Minibinder design against a SnoaL-like domain-containing protein

The target was a SnoaL-like domain-containing protein from Alphaproteobacteria.

Target sequence: MGETSDDTQRKRIVVKEIMDAVMSGSSGSISRHFAPGAIFSNKNNAGIFDAPWFDRMEGEYRLNGEEEAKSFLNELLKRASYISYKPRGTIVEDENAASRCDWTRQDENGSLVTGTTMYWFGFTSDGRIRSIETIASIHSVISARRNDASVA

Starting binder sequence: LKNRWGDIDFDNFTDEDRKFLEKRMQQLKDIYNNGDVEDEDLREQIQKTLDEMEKRLKEAEAARQ

The predicted pose of the binder on its target:
Amino acid sequence: MGETSDDTQRKRIVVKEIMDAVMSGSSGSISRHFAPGAIFSNKNNAGIFDAPWFDRMEGEYRLNGEEEAKSFLNELLKRASYISYKPRGTIVEDENAASRCDWTRQDENGSLVTGTTMYWFGFTSDGRIRSIETIASIHSVISARRNDASVA
Amino acid sequence: LKNRWGDIDFDNFTDEDRKFLEKRMQQLKDIYNNGDVEDEDLREQIQKTLDEMEKRLKEAEAARQ
Repeated sequence: MGETSDDTQRKRIVVKEIMDAVMSGSSGSISRHFAPGAIFSNKNNAGIFDAPWFDRMEGEYRLNGEEEAKSFLNELLKRASYISYKPRGTIVEDENAASRCDWTRQDENGSLVTGTTMYWFGFTSDGRIRSIETIASIHSVISARRNDASVA
Repeated sequence: LKNRWGDIDFDNFTDEDRKFLEKRMQQLKDIYNNGDVEDEDLREQIQKTLDEMEKRLKEAEAARQ
């Protein structure tokens, strides 16, 4: 079951396009990378850090076609607002990839939230995404004002 | 109601959008100036974000004239 360096590079490019879309908040071009029935799952530790907006996306979602994937990704990426989004590398082996990013964003209250997300990608034989599992770890919340921020 | 400045439609920029954007900018300035962020790279990214926010504000206001 050998995989060529070209196949590996194609998967790296797909992962990079996903990460660029997350950073930019633009979803339209990446929905084509999802296989029919692709599964997106998201887990996080938001409850520990009292960052409830992450909780709304926690769970497992089946995307049954490009239009459904496009609709889902539009909603997912609208909530992105990254000040910093730093991919830290991608490892590809056979039909899988692992990637990590460190990020900071301004949340809906204006505070800074800093975290790390680990990604595990599963690919079809034709190089489309069969699954993405994300595990996000929130490290800190820095509030915008002394009265609101340093105590929260 | 908008949750983040990336939600702003700068082609249909309203007075509410301007108030929202200015509030988010001020919040970032407060965080930056209070010394709560020690990471120099993150401080630089905050400045870049503030610069981009101000640029978009100026462009949107110029387009409204």

All structures and effects on binding described here were computed, and none was measured.

Round 1 changed the binder's Arg4 to Lys, Asp36 to Thr and Thr49 to Ile, and came out far behind the starting design in the prediction. Arg4, in the N-terminal loop, had hydrogen-bonded to the backbone of target Arg79, while Asp36 had rested on target Ile142 and Thr49 on target Ile83. The variant could not be placed reliably, so its contacts offered no explanation. The starting design remained the baseline.

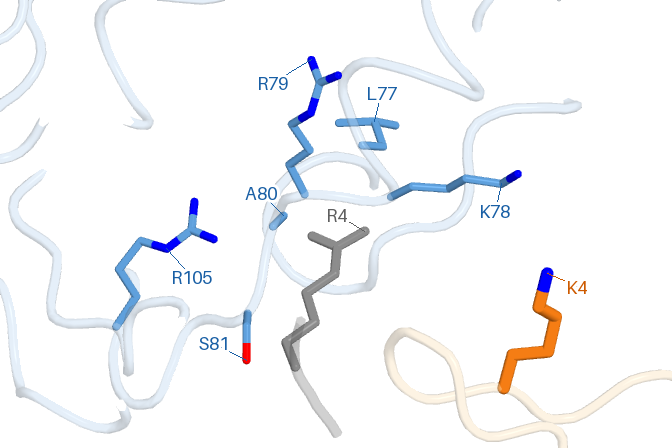
Binder Arg4 to Lys, overlaid on the earlier pose near target Arg79 and Arg105, with the old side chain gray, the new one orange and target residues blue. The close-ups each come from a single predicted structure, whose polar contacts are dashed; the text goes by what most predictions agree on, which may be fewer bonds.

Round 2, Leu28 to Thr with Leu42 to Tyr, was also predicted far behind the baseline. Leu28 in the first helix had lain against target Ile83, Gln106 and Leu112, and Leu42 in the second against target Thr104. No dependable binding mode emerged. A small polar residue may have covered the hydrophobic patch poorly, or tyrosine may have been too bulky.

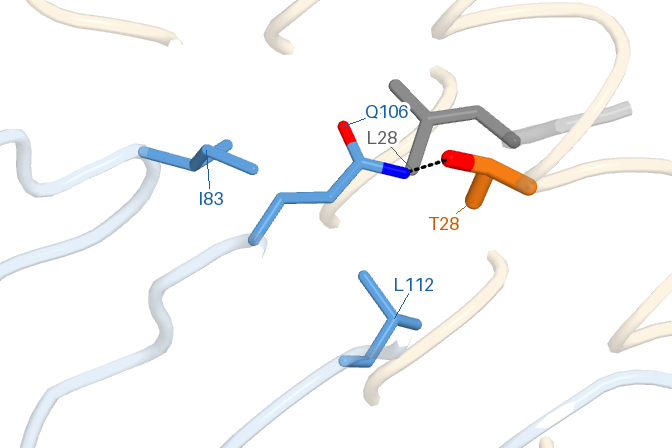
Binder Leu28 to Thr, with target Ile83, Gln106 and Leu112.

Round 3 combined Asn3 to Arg, Arg4 to Tyr and Gln27 to Asn. It came out ahead in the prediction and became the baseline. Arg3 added a salt bridge to the existing contact with target Glu108. Tyr4 gave up the hydrogen bond to target Arg79 but lay against that residue and target Arg105, Asp107 and Glu108, and its neutral ring removed a positive charge from beside Arg105. Asn27 lost a hydrogen bond to the backbone of target Asn109 and touched target Gly110 and Ala144. Better charge matching plausibly helped, though no mutation was tested alone.

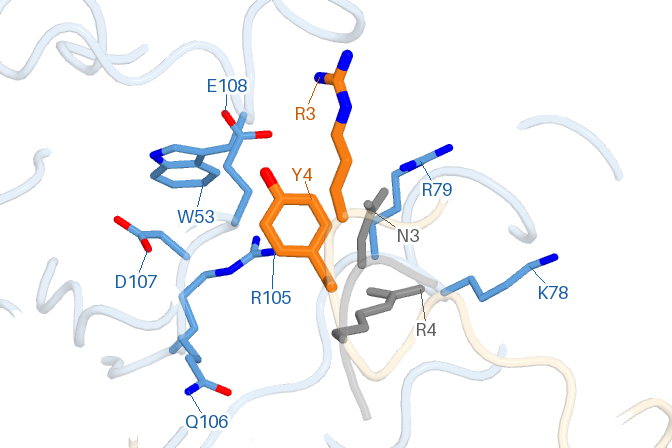
Binder Arg4 to Tyr and Asn3 to Arg, with target Arg79, Arg105, Asp107 and Glu108.

Round 4 introduced Tyr4 to Lys, Trp5 to Phe, Phe20 to Lys and Gln45 to Asp, and the prediction put it ahead. Asp45, in the second helix, kept the contacts with target Ile83 and Ser84 and added a salt bridge to target Lys86. Phe5 only grazed the target, as tryptophan had, and position 20 made no lasting contact before or after.

The pose also shifted. Binder Arg3 left target Glu108 to hydrogen-bond to the backbone of target Tyr82, and binder Arg24 let go of target Glu108 and Gly110. Binder Lys4 and Gly6 formed backbone-to-backbone hydrogen bonds with target Ser24 and Ala80, respectively, and binder Leu1 settled against Ser24. The gain may have come from this loop arrangement, the salt bridge or both. All four mutations were carried forward.

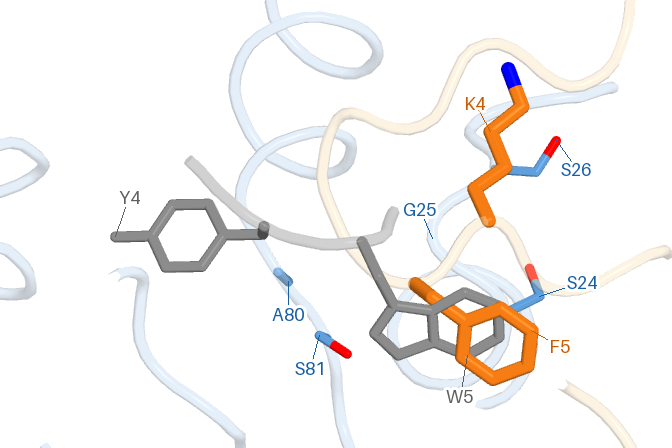
Binder Tyr4 to Lys and Trp5 to Phe, with the old binder overlaid on the new pose near target Ser24, Ser26, Ala80 and Ser81.

In round 5, Arg3 to Gln, Arg24 to Asn and Thr49 to Met left the design far behind the new baseline in the prediction. Asn24 preserved the contacts with target Gln106, and Met49 still touched target Ile83. Gln3, however, lost the bond to target Tyr82, and the backbone bonds of binder Lys4 and Gly6 went too. This suggested that loosening the loop was costly.

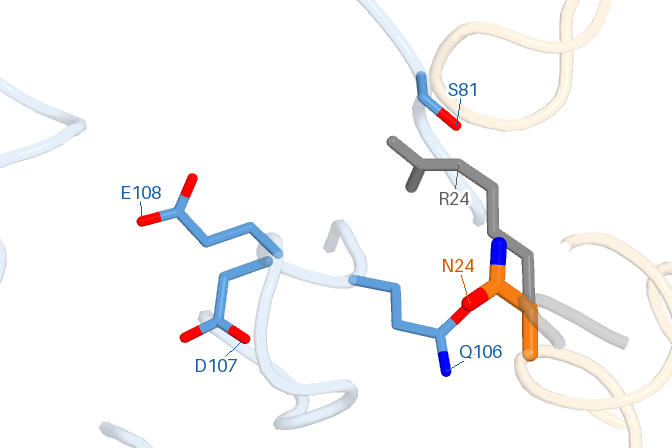
Binder Arg24 to Asn, with target Ser81, Gln106, Asp107 and Glu108.

Round 6 tried Leu1 to Met, Arg3 to Asn, Arg24 to Lys and Leu42 to Thr, and was predicted to trail by a wide margin. Lys24 held target Gln106 and added a hydrogen bond to the backbone of target Asp107. But Met1 lost leucine's contacts with target Asp20, Ala21 and Ser24, Asn3 touched target Lys78 instead of bonding to Tyr82, and the shorter Thr42 scarcely reached target Thr104. The backbone bonds from binder Lys4 to target Ser24 and binder Asp7 to target Lys78 also disappeared.

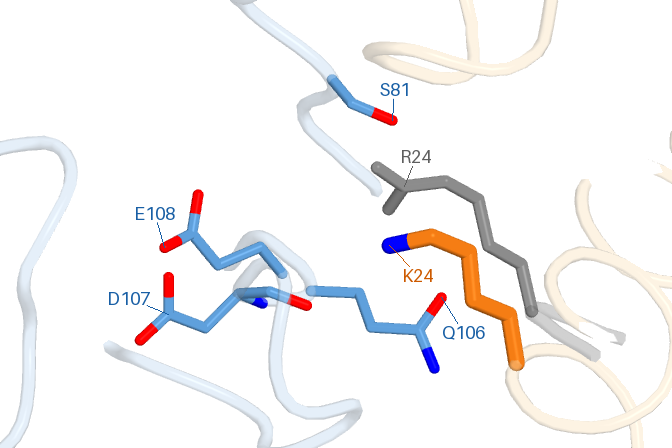
Binder Arg24 to Lys, with target Ser81, Gln106, Asp107 and Glu108.

Round 7 paired Phe5 to Asp with Ile31 to Met and fell far behind in the prediction. Ile31, in the first helix, had sat on target Leu112, Ser143 and Ala144, and methionine exchanged Ser143 for Ile142. Asp5 formed a salt bridge with target Arg56 but lay near the like charge of target Glu108. The pose moved, and binder Leu1, Arg3 and Lys4 lost their holds, which new salt bridges elsewhere apparently did not offset.

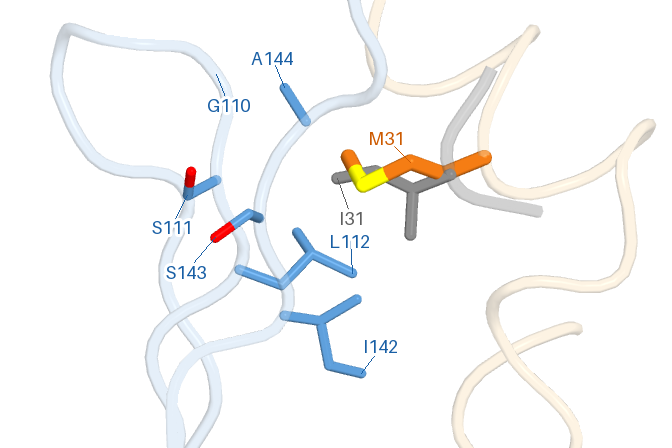
Binder Ile31 to Met, with target Leu112, Ile142, Ser143 and Ala144.

Round 8 made Arg3 to Ile, Asp7 to Gln and Ile31 to Tyr, and the prediction placed it behind. Tyr31 covered more surface and hydrogen-bonded to the backbones of target Gly110 and Ala144, while Gln7 retained the backbone bond with target Lys78. Ile3, whose side chain cannot donate a hydrogen bond, lost target Tyr82, and binder Lys4 and Gly6 lost their backbone bonds. The loop's losses may have outweighed the helix's gains.

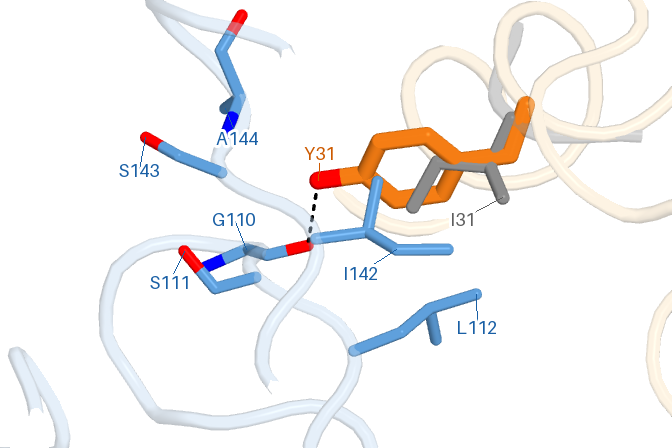
Binder Ile31 to Tyr, with target Gly110, Leu112, Ile142 and Ala144.

With Lys23 to Gly, Leu28 to Val, Asn34 to Asp and Leu42 to Ala, round 9 came out far behind in the prediction. Binder Lys23 and Asn34 had made no persistent contact, whereas both leucines had touched the target. The modelled complex was too uncertain to interpret, but shortening the leucines could have removed hydrophobic packing, and glycine could have destabilized the first helix.

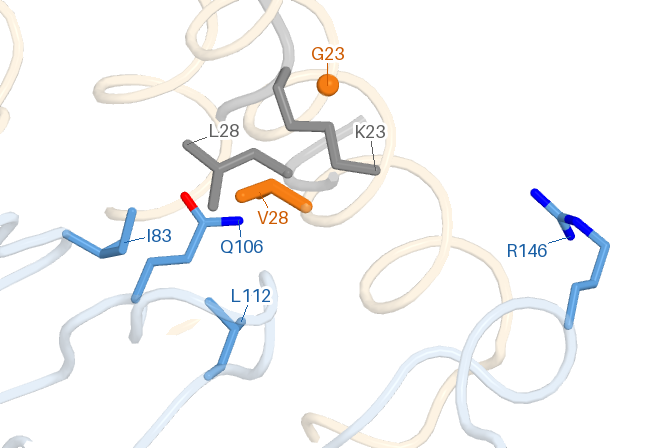
Binder Leu28 to Val and Lys23 to Gly, with target Ile83, Gln106, Leu112 and Arg146.

Round 10 brought Leu1 to Met, Arg3 to Asn, Asn27 to Glu and Asp45 to Gln, and was predicted behind the baseline. Glu27 gained a hydrogen bond to target Gln106, but neutral Gln45 lost the salt bridge to target Lys86, which paired with binder Asp41 instead. Met1 and Asn3 made little contact, and the backbone bonds of binder Lys4 and Asp7 vanished, as they had with the same two loop mutations in round 6.

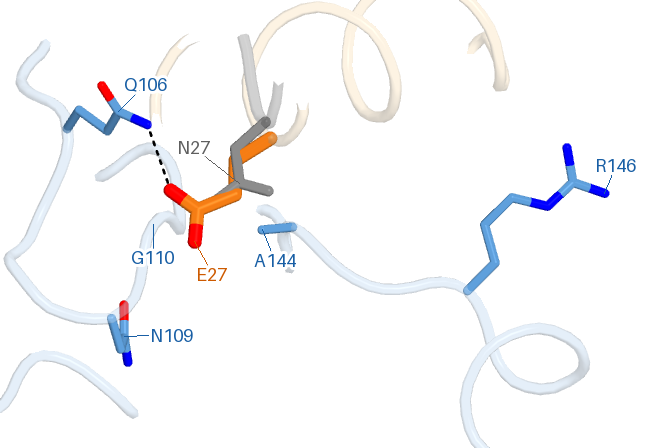
Binder Asn27 to Glu, with target Gln106, Gly110 and Ala144.

Round 11 changed Lys23 to Glu, Arg24 to Tyr, Asn27 to Thr and Leu28 to Asn. It too finished behind in the prediction. Glu23 stayed clear of the target, and Thr27 kept asparagine's contacts. Tyr24 lost the backbone hydrogen bond to target Gln106. Asn28 bonded to Gln106 but abandoned target Ile83 and Leu112, probably a poor exchange beside those nonpolar side chains. Binder Asp7 also lost its bond to target Lys78.

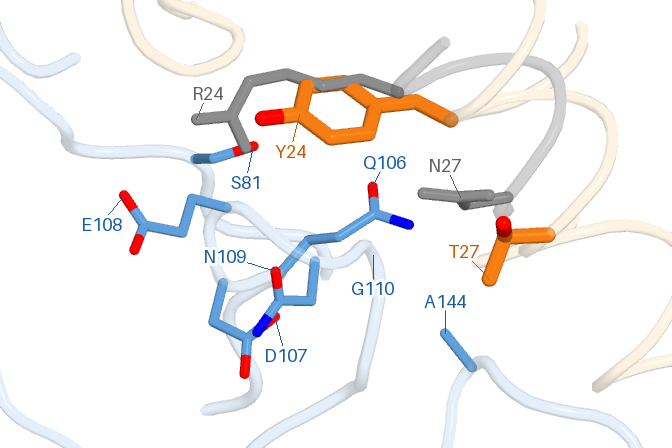
Binder Arg24 to Tyr and Asn27 to Thr, with target Gln106, Gly110 and Ala144.

In round 12, Lys4 to Asn and Met53 to His came out behind in the prediction. Met53, in the second helix, had only brushed target Ser81 and Gln106, and neither new residue kept a stable contact. The pose shifted, the backbone bond to target Ser24 was lost, and binder Leu1, Arg3 and Gly6 lost their holds, again implicating the loop.

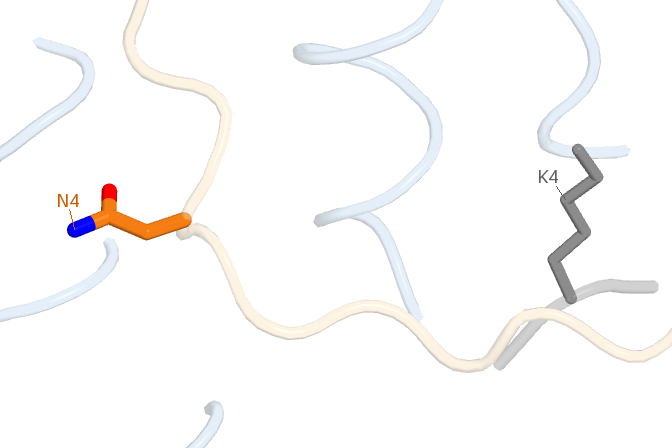
Binder Lys4 to Asn, with the old binder overlaid on the new pose and no target residue close enough to draw.

Round 13, Arg24 to Glu with Asp36 to Asn, was predicted about level with the baseline and was not kept. Glu24 lost the hydrogen bond to target Gln106, and Asn36 only skimmed target Ile142, Ser143 and Arg145. The N-terminal loop stayed attached, and binder Arg3 and Asn27 gained bonds to the backbones of target Ile83 and Gly110, respectively. The lost contacts were perhaps dispensable, or else compensated.

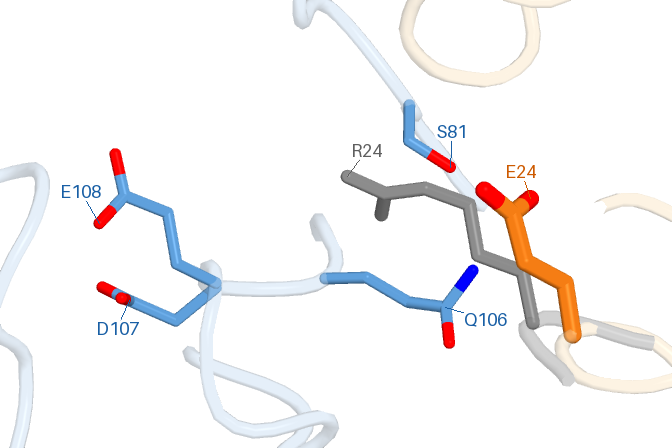
Binder Arg24 to Glu, with target Ser81, Gln106, Asp107 and Glu108.

Round 14 combined Arg3 to Met, Lys4 to Phe and Ile31 to Phe, and landed behind in the prediction. Phe31 added target Ser111 and Ile142 to isoleucine's contacts. Met3 and Phe4, however, lost the hydrogen bonds to target Tyr82 and Ser24, and binder Leu1 left Ser24. As in round 8, broader aromatic contact did not seem to make up for a looser loop.

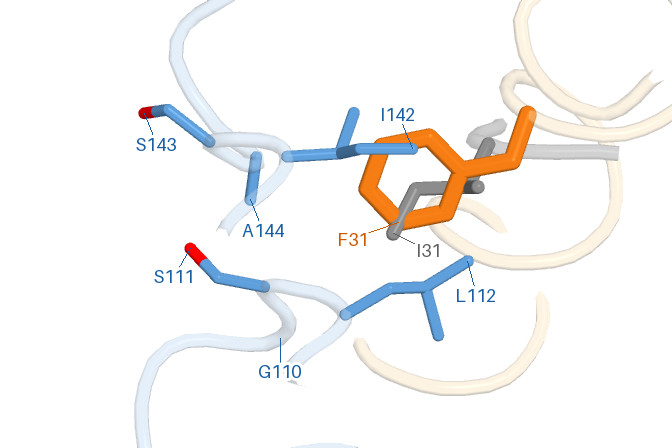
Binder Ile31 to Phe, with target Ser111, Leu112, Ile142 and Ala144.

Round 15 tested Gly6 to Tyr, Arg24 to Glu and Leu28 to Arg, and the prediction put it far behind. Tyr6 kept the bond with target Ala80 and added others to the backbones of target Gln106, Asp107 and Glu108. Arg28 hydrogen-bonded to target Ser81 and Gln106 but left Leu112, Glu24 hardly met the target, and binder Lys4 lost its bond to target Ser24. Since Glu24 had been tolerated in round 13, a charge on the hydrophobic patch or a distorted loop seemed likelier causes.

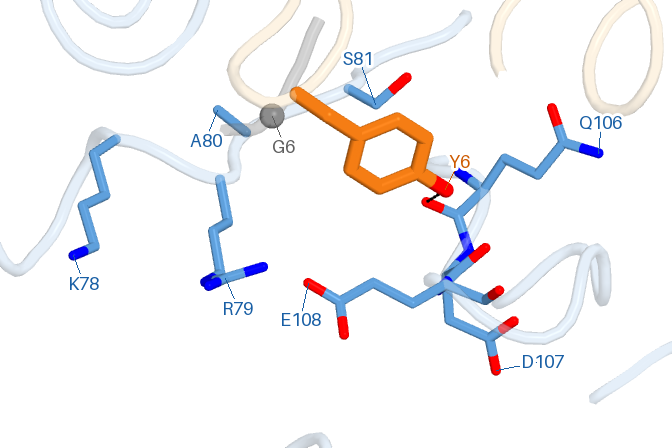
Binder Gly6 to Tyr, with target Ala80, Ser81, Gln106, Asp107 and Glu108.

In round 16, Lys4 to Leu and Gly6 to Trp dropped the design far behind in the prediction. Leu4 lay against target Tyr82 and Ile83, and Trp6 against target Arg79, in place of the backbone bonds to target Ser24 and Ala80. Binder Arg3 and Asp7 lost their hydrogen bonds as well. Glycine's small size and flexibility may have been needed to seat the whole loop.

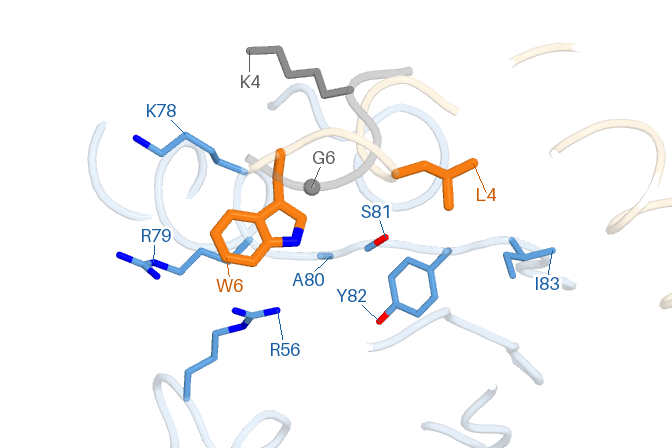
Binder Gly6 to Trp and Lys4 to Leu, with target Arg79, Ala80, Tyr82 and Ile83.

Round 17 joined Lys4 to Leu, Leu28 to Met and Ile31 to Gln, and was predicted far behind. The mutations altered both the loop residue bonded to target Ser24 and the branched hydrophobic pair on target Leu112. With no trustworthy placement for the variant, the cause could not be narrowed further.

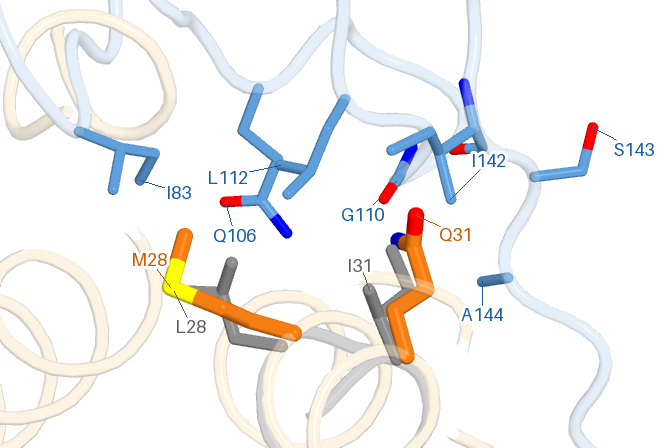
Binder Ile31 to Gln and Leu28 to Met, overlaid on the earlier pose near target Ile83, Leu112 and Ala144.

Round 18 changed Asn27 to Gln and Ile31 to Val, came out ahead in the prediction and became the baseline. Gln27, the starting residue restored, touched target Gly110 but no longer Ala144. Val31 kept target Leu112 and Ala144 while releasing Ser143. Nearby, binder Asn34 formed a backbone-to-backbone bond with target Arg145, and binder Asp36 left target Ile142 for a salt bridge with that arginine. Binder Arg3 added a bond to the backbone of target Ile83. The smaller valine may have let the end of the helix approach Arg145, though its effect was not separated from that of Gln27.

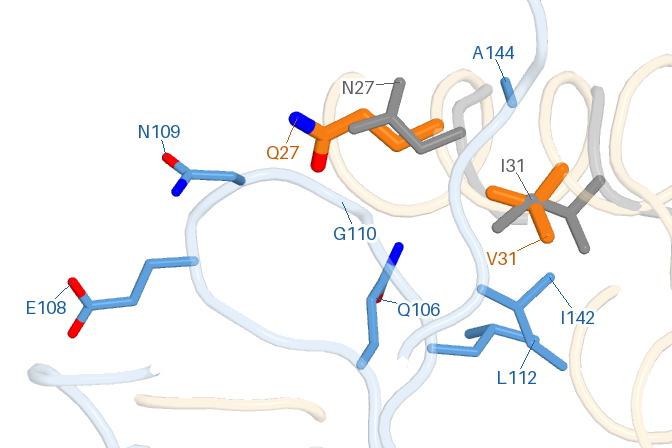
Binder Ile31 to Val and Asn27 to Gln, with target Gly110, Leu112 and Ala144.

The round 18 design was the best overall, far ahead of the start in the prediction and with a confidently modelled interface. Its net mutations were Asn3 to Arg, Arg4 to Lys, Trp5 to Phe, Phe20 to Lys, Ile31 to Val and Gln45 to Asp.

Final binder sequence: LKRKFGDIDFDNFTDEDRKKLEKRMQQLKDVYNNGDVEDEDLREDIQKTLDEMEKRLKEAEAARQ

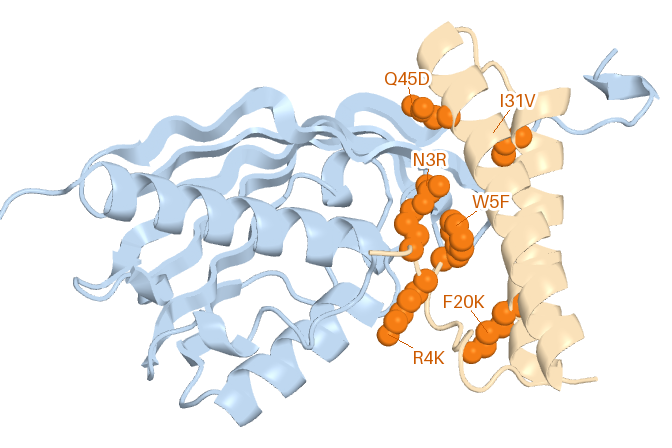
The whole final complex, with the target pale blue, the binder pale orange and side chains that differ from the start shown as orange spheres.

The predictions favored a binder whose N-terminal loop hydrogen-bonded to the target's backbone, with Arg3 reaching target Tyr82 and Ile83, and the main chain of Lys4, Gly6 and Asp7 pairing with target Ser24, Ala80 and Lys78. Binder Leu1 added contact with target Asp20 and Ser24. On the helices they favored modest branched side chains: Leu28 and Ile46 on target Ile83 and Leu112, Val31 on target Leu112 and Ala144, Leu42 on target Thr104, and Thr49 on target Ile83. Acidic residues at binder positions 36 and 45 suited target Arg145 and Lys86, while binder position 24 appeared able to tolerate a charge reversal.

The predictions disfavored designs that replaced binder Leu28 or Leu42, put bulk at position 6, made position 49 more hydrophobic, or placed a long or aromatic residue at position 31. Once the loop was seated, they also disfavored replacing Arg3 or Lys4. These mutations always came in combinations, so each preference remained an inference. The most consistent thing to avoid was giving up the loop's backbone hydrogen bonds, even in exchange for new side-chain contacts elsewhere.